# Mutating a minibinder against a fish phosphatase

A lone tryptophan sits on an arginine-rich helix near the end of the target chain, a dual specificity protein phosphatase 18-like protein from Nototheniidae. The binder is a helical design of 75 residues.

Target sequence: MAVSQITPSLFLGGAEAALNAPLLSMKGVTLVVNATLSHAGPTLQGVEFVRIPVPDLPCARLGDHFDRVADRIHGNRAGSTLVHCVAGKSRSPALVMAYLMRYRAVTLRQAHRWVISR

Starting binder: QSMSAEELYEFLKNELKELLKKTSDKDLRRAAEEYLMFIEPIAKEGFDEEALKEFKEIKANVEKVRKKVEEKLAQ

Predicted complex (target, then binder):
Amino acid sequence: MAVSQITPSLFLGGAEAALNAPLLSMKGVTLVVNATLSHAGPTLQGVEFVRIPVPDLPCARLGDHFDRVADRIHGNRAGSTLVHCVAGKSRSPALVMAYLMRYRAVTLRQAHRWVISR
Amino acid sequence: QSMSAEELYEFLKNELKELLKKTSDKDLRRAAEEYLMFIEPIAKEGFDEEALKEFKEIKANVEKVRKKVEEKLAQ
């Protein structure tokens, strides 16, 4: 249900946002980055899905994906991007912060402050 | 001569808005829009020494965007 708009073209949410085809269409989403273990996502025309199957566990290697995901977010010129995990509280915020740090050269503190203010 | 945090915030806000008028490049517009969003929560917390430091860091990045906008306009 809830999505947070992080930038004009970048959204953050939980799994329910990723299943909401009308919401994705209304927001012009053309790329969905799925940071869950679930395969469940709608097949939508014009929407590319990228899956980062990292569990929410201490041994998980989310950081191994930061650069690849940041590059995909930056390279999406077709429309908006949704980055999601299950609840939208840990994995997807971390991936969004990594994009901001890589492509806008903001600090971790600046990226975190921005993301949590949304 | 150094700008206050509030003066720098207003400068960045105006410069970023002007850059958005000058360029149609999607990457440069996205960068400018994102910096415009970044300066607002800093200003909301007040124009203290920490805000000044953050605005100076952002100013350096905005200058890089401005240079790229100028390069594309010269092409």

All structures and binding outcomes here are computational predictions, not measurements. Each step mutates the baseline, the best design so far, and only a variant that ranks higher replaces it.

## Step 1: A31E

Binder A31 lies in helix 2, with no assignable contacts because the starting design has no reliable pose. Glutamate ranks lower. The variant cannot be placed reliably either, so the cause is unclear.

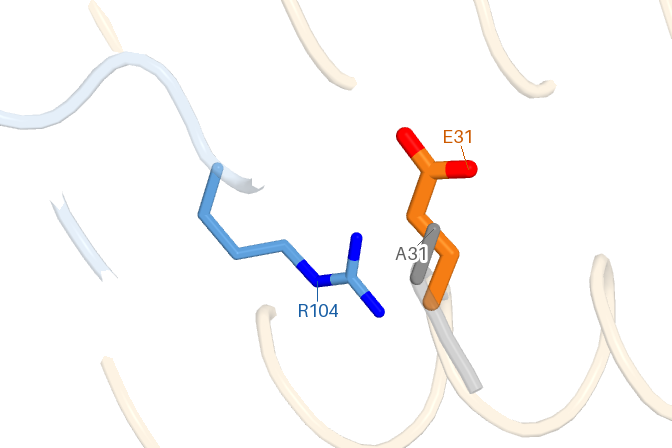
A31E near target R104, with the old side chain gray, the new one orange and target residues blue. Throughout, dashed lines are the polar contacts of just the one model drawn; some don't hold up in repeat predictions, and the text doesn't count them.

## Step 2: E34R

Binder E34, a turn further along, also has no defined partner. The calculation disfavors the charge reversal. Docking remains uncertain and offers no explanation.

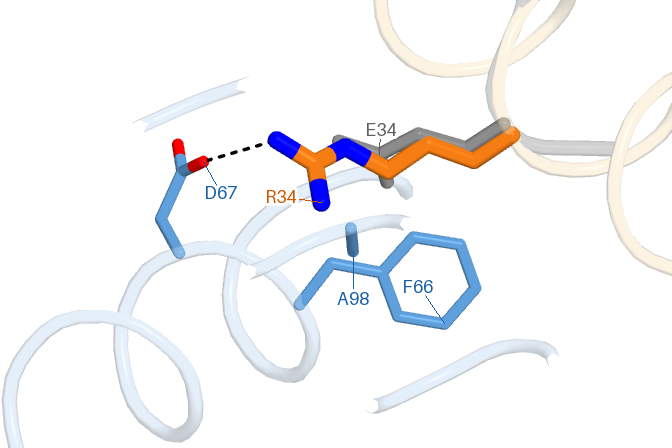
E34R near target F66, D67 and A98, with the old binder laid onto the new pose.

## Step 3: M37F

Binder M37 is another helix 2 residue without known contacts. With phenylalanine, predicted binding is far stronger, and this becomes the baseline. A defined pose appears: F37 rests against target Q5, I6, T7, P8 and R118, and makes a backbone hydrogen bond with R118. A rigid, flat ring probably fits this strand and loop better than flexible methionine.

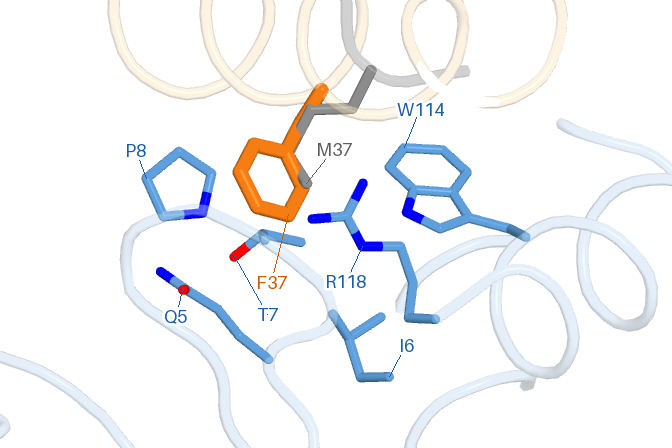
M37F with target Q5 to P8, W114 and R118.

## Step 4: R30Q/N61F

Binder R30 hydrogen-bonds to target H74 and the backbone of H74 and N76, while lying near the like-charged R104. Binder N61, in helix 3, bonds to the R104 backbone. The double mutant is far less likely to bind, by the model, and loses its defined pose. Disrupted hydrogen bonding at either position could be responsible.

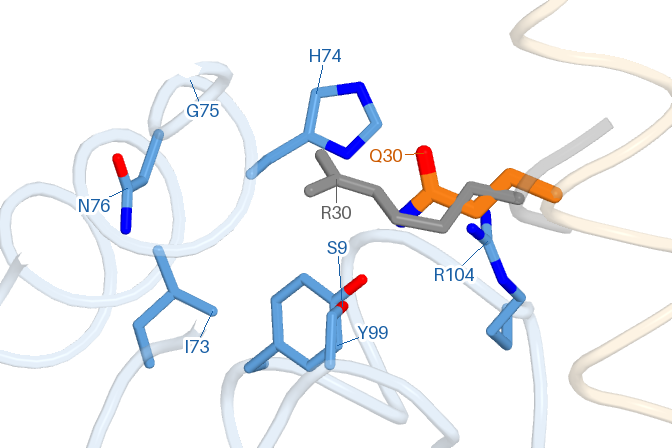
R30Q with target H74, N76, Y99 and R104.

## Step 5: E34Y/F37R

Binder E34 touches target T7 and W114, hydrogen-bonds to Y99 and forms a salt bridge with R104. F37 covers Q5 to P8. Predicted binding is much weaker, with no dependable pose. The pair removes both an acid and the ring at 37 while adding positive charge against a basic surface, and these effects cannot be separated.

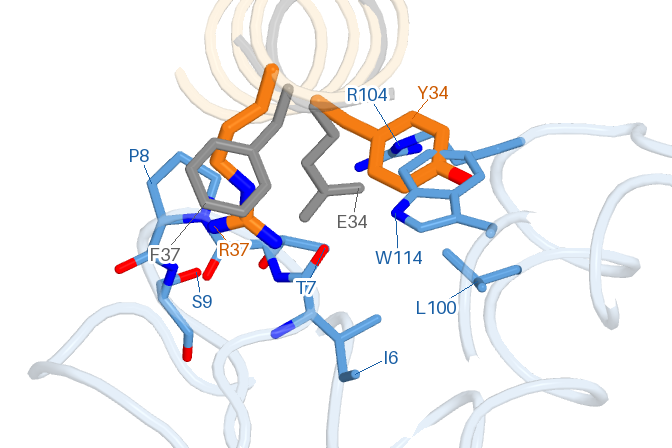
E34Y/F37R near target T7, P8, R104 and W114, with the variant laid onto the earlier design's pose.

## Step 6: E54D/A60E

In binder helix 3, E54 forms salt bridges with target R109 and R113, while A60 has no lasting contact. The calculation favors the pair, and both carry forward. D54 keeps the bridges and adds a hydrogen bond to Q110, binder E50 now pairs with R109, and R30 rearranges its hydrogen bonds. E60 stays off the interface. The shorter acid may fit better, though added negative charge could also contribute.

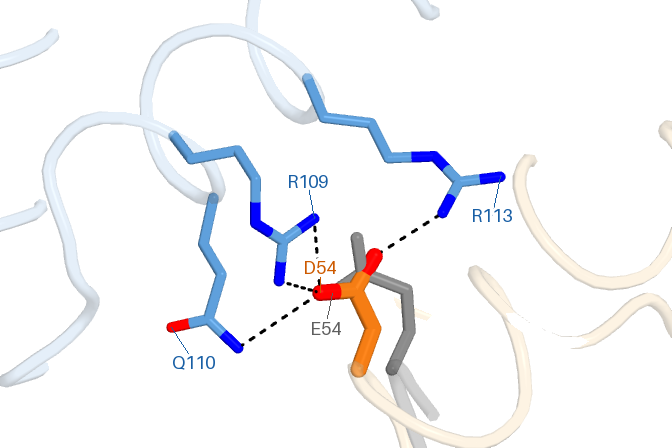
E54D with target R109, Q110 and R113.

## Step 7: P41S

Binder P41 leans against target S117 and R118. Serine is predicted to improve binding and joins the baseline. S41 hydrogen-bonds to R118, although binder K44 now sits near that like charge. Removing a proline may also let helix 2 form more regularly.

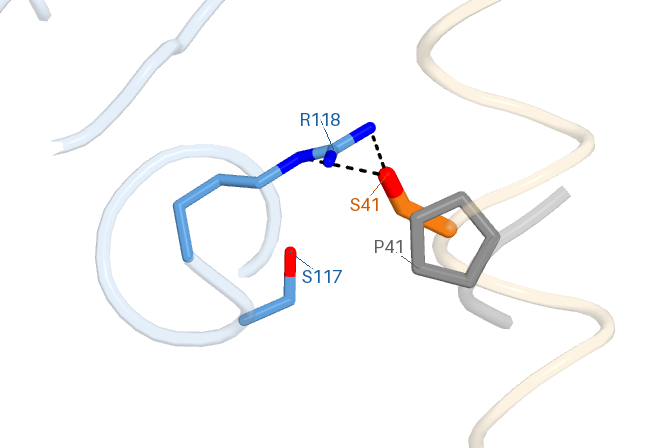
P41S with target S117 and R118.

## Step 8: F37M/E45Q

Binder F37 contacts target Q5 to P8 and R118, and E45 forms a salt bridge with R113. This variant ranks far lower. M37 reaches the same residues, while Q45 keeps only a hydrogen bond to R113. Poorer packing without the ring, the lost charge pair, or both may explain the drop.

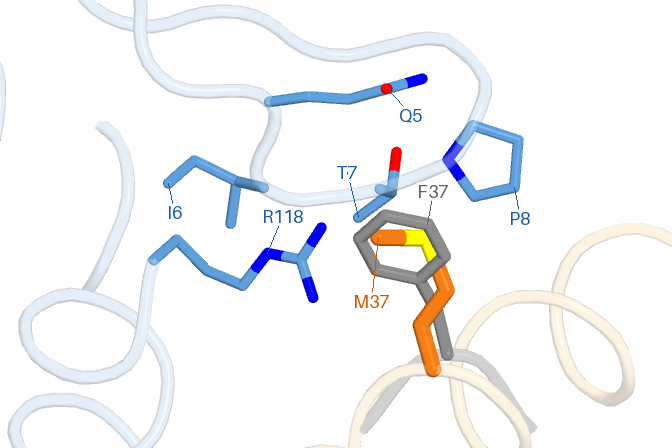
F37M with target Q5 to P8 and R118.

## Step 9: R30K/E33R

Binder R30 lies against target H74 and bonds to the I73 and H74 backbone, while E33 only grazes P8. Predicted binding is weaker. K30 preserves the backbone bonds but loses the packing, and R33 remains peripheral. Arginine's broad tip may matter at 30, or the charge reversal at 33 may suit this basic target poorly.

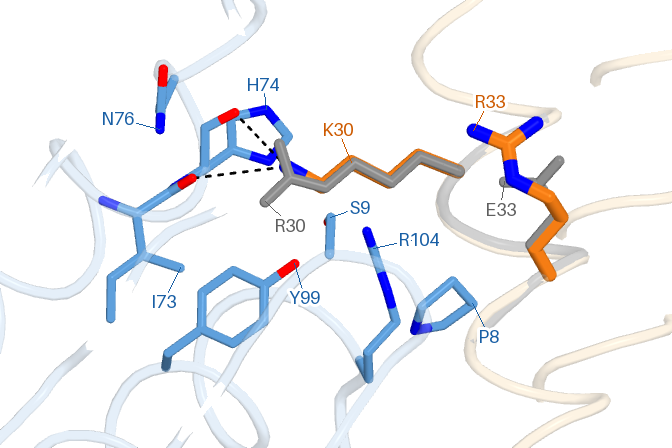
R30K/E33R with target P8, I73, H74 and R104.

## Step 10: R30Q/E45Y

Binder R30 holds the target backbone at I73 and H74, and E45 pairs with R113. The calculation strongly disfavors these mutations. Q30 bonds to Y99 instead, and Y45 moves to S117. Binder F38 and D54 lose contact with Q110, and I42 with R113. New contacts from binder K53 and E57 apparently do not make up for these losses.

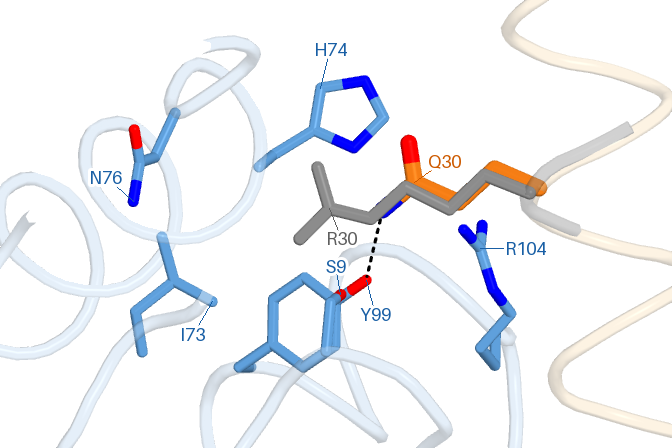
R30Q with target I73, H74, Y99 and R104.

## Step 11: A31F/F37L

Binder A31 sits against target R104, and F37 against Q5 to P8 and R118. The pair is predicted to impair binding severely. No reliable pose remains. Crowding at 31 and loss of the ring at 37 are both plausible causes.

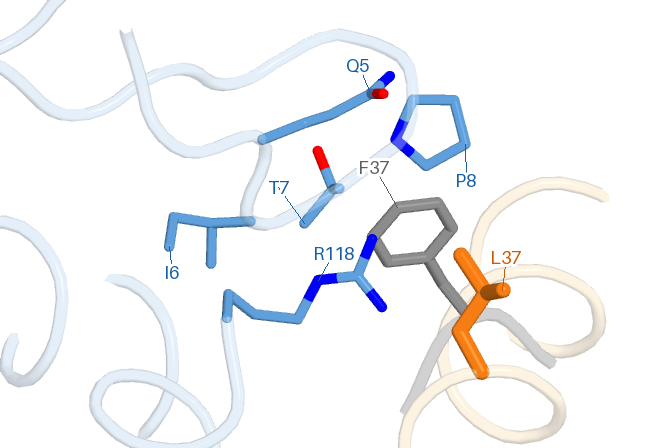
F37L with target Q5 to P8 and R118.

## Step 12: A31W

Binder A31, in contact with target R104, now changes alone. Tryptophan ranks far lower and leaves the docking uncertain. There is probably too little room beside R104 for such a bulky side chain.

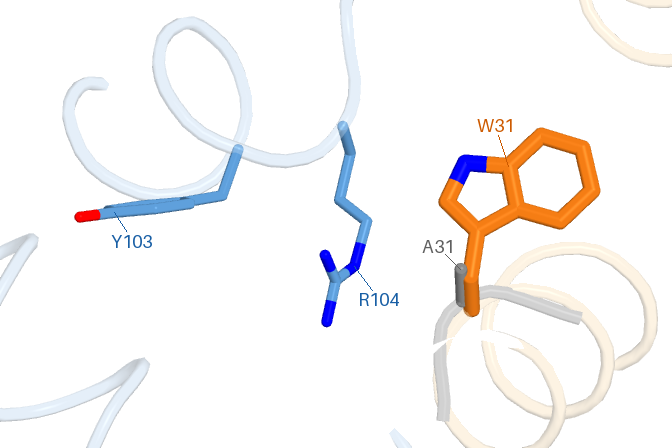
A31W with target Y103 and R104.

## Step 13: E34D/S41I

Binder E34 touches target T7 and W114, bonds to Y99 and pairs with R104, while S41 bonds to R118. Predicted binding is stronger, and both mutations enter the baseline. D34 gives up Y99 but keeps the salt bridge, and I41 lies against R118. Binder N61 gains a bond to the A105 backbone, and K44 no longer sits near R118. The shorter acid may let the binder settle closer, or isoleucine may supply useful packing.

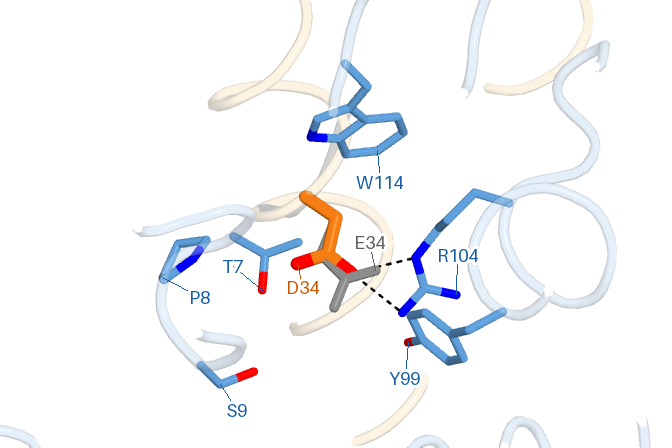
E34D with target T7, Y99, R104 and W114.

## Step 14: F37Y

Binder F37 covers target Q5 to P8. Tyrosine leaves predicted binding about the same, so phenylalanine stays. Y37 touches the same residues, suggesting that the ring does the work and the hydroxyl is merely tolerated.

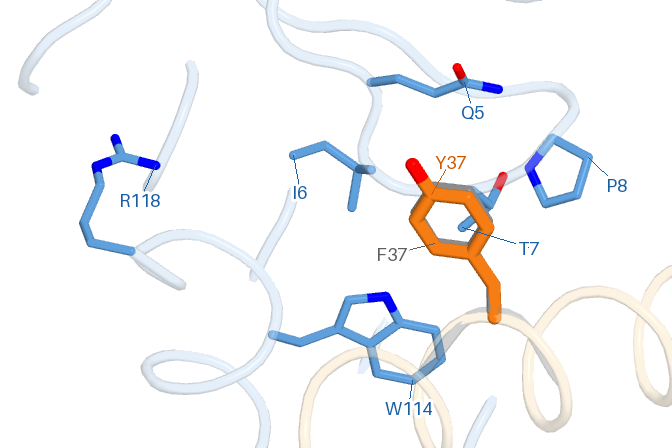
F37Y with target Q5 to P8, W114 and R118.

## Step 15: Y35L/D54E

Binder Y35 rests against target R104 and hydrogen-bonds to its backbone. D54 engages R109, Q110 and R113. By the model, the variant is much less likely to bind, and its placement becomes uncertain. Leucine cannot make tyrosine's side-chain hydrogen bond. Since earlier baselines docked with E54, Y35L is the likelier cause, though it is not tested alone.

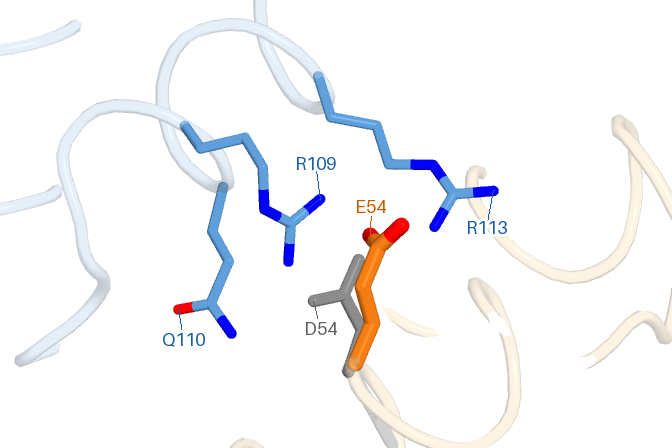
D54E near target R109, Q110 and R113, with the variant laid onto the earlier design's pose.

## Step 16: A31Q/F37I

Binder A31 now just brushes target R104, while F37 still covers Q5 to P8. Predicted binding is far weaker, and no pose can be trusted. As in step 11, a larger residue at 31 accompanies an aliphatic one at 37, and either could spoil the fit.

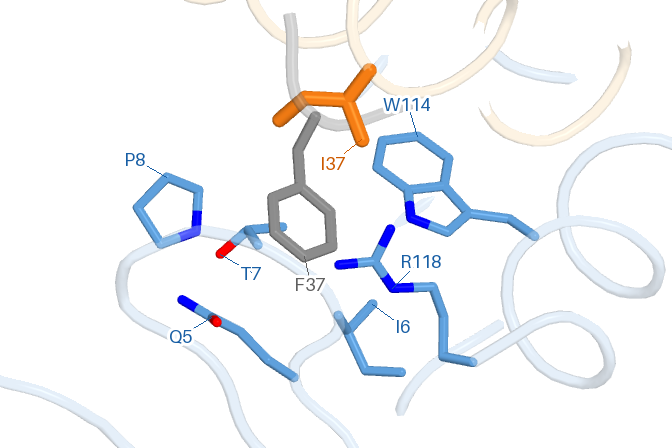
F37I with target Q5 to P8, W114 and R118.

## Step 17: D34E/E57M

Binder D34 pairs with target R104, and E57 in helix 3 hydrogen-bonds to Q110. The variant is disfavored by the calculation. E34 regains Y99, but M57 trades the Q110 bond for contact with V106, and binder N61 loses its bond to A105. Weaker polar anchoring of helix 3, through either mutation, may be the cost.

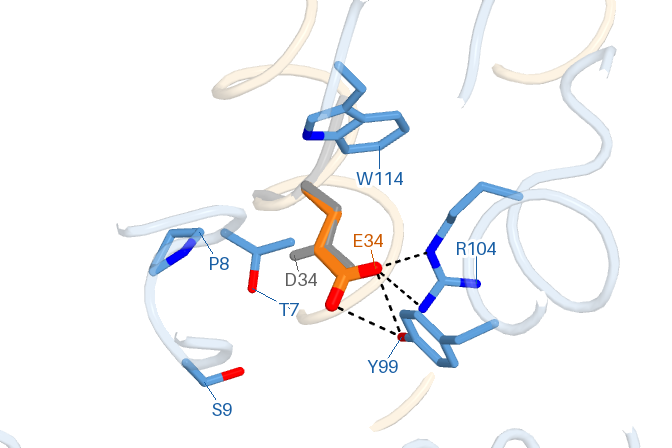
D34E with target T7, Y99, R104 and W114.

## Step 18: A51L

Binder A51, in helix 3, makes only glancing contact with target R113. Leucine ranks lower. L51 presses against R113, while binder D54 loses its packing with Q110. The added bulk may disturb the neighboring polar network.

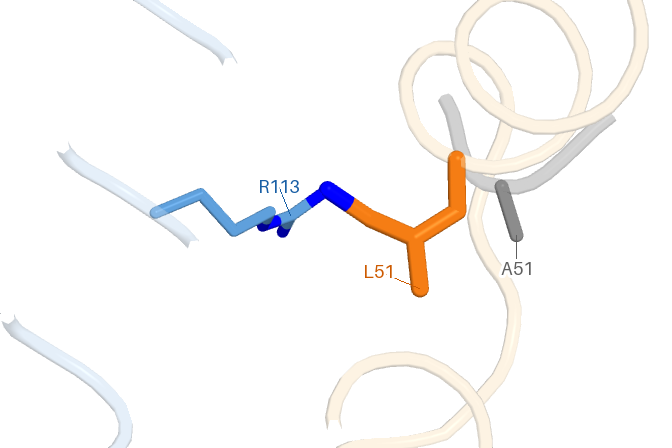
A51L with target R113.

## The final design

The best design is the step 13 variant, carrying E34D/M37F/P41I/E54D/A60E relative to the start. It ranks far higher than the start, and its interface is predicted with confidence.

Final binder: QSMSAEELYEFLKNELKELLKKTSDKDLRRAAEDYLFFIEIIAKEGFDEEALKDFKEIKENVEKVRKKVEEKLAQ

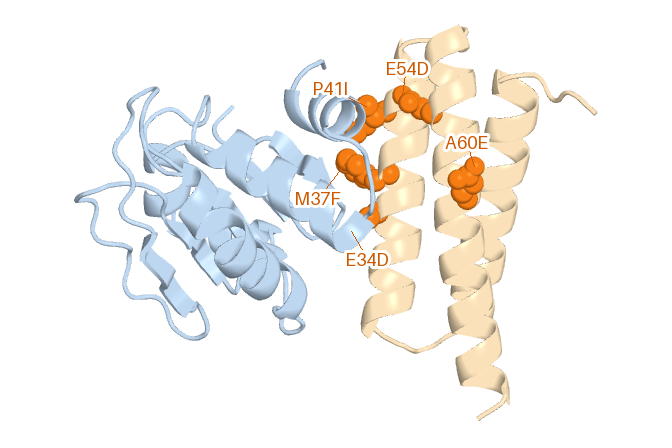
The whole final complex, with the target pale blue, the binder pale orange and side chains that differ from the start as orange spheres.

## What this target wants

The predictions favor an aromatic ring, phenylalanine or tyrosine, at binder position 37 over target Q5 to P8. Binder F38 adds packing against Q110, R113 and W114, and I42 against R113. At binder 41, beside R118, serine is favored over proline, and isoleucine succeeds it in combination with D34.

Around this core, the favored design meets target arginines with acids: D27 with R77, D34 with R104, E45 with R113, E50 with R109, and D54 with both R109 and R113. Binder R30, Y35 and N61 hydrogen-bond to the target backbone, and E57 to Q110. Support for these residues comes from modelled contacts and paired mutations, so their individual weights are uncertain.

The predictions argue against bulk at binder 31 and 51, where alanine fares best. Variants that replace the ring at 37 with a nonaromatic side chain, remove the acid at 34 or 45, or swap out R30 all rank lower.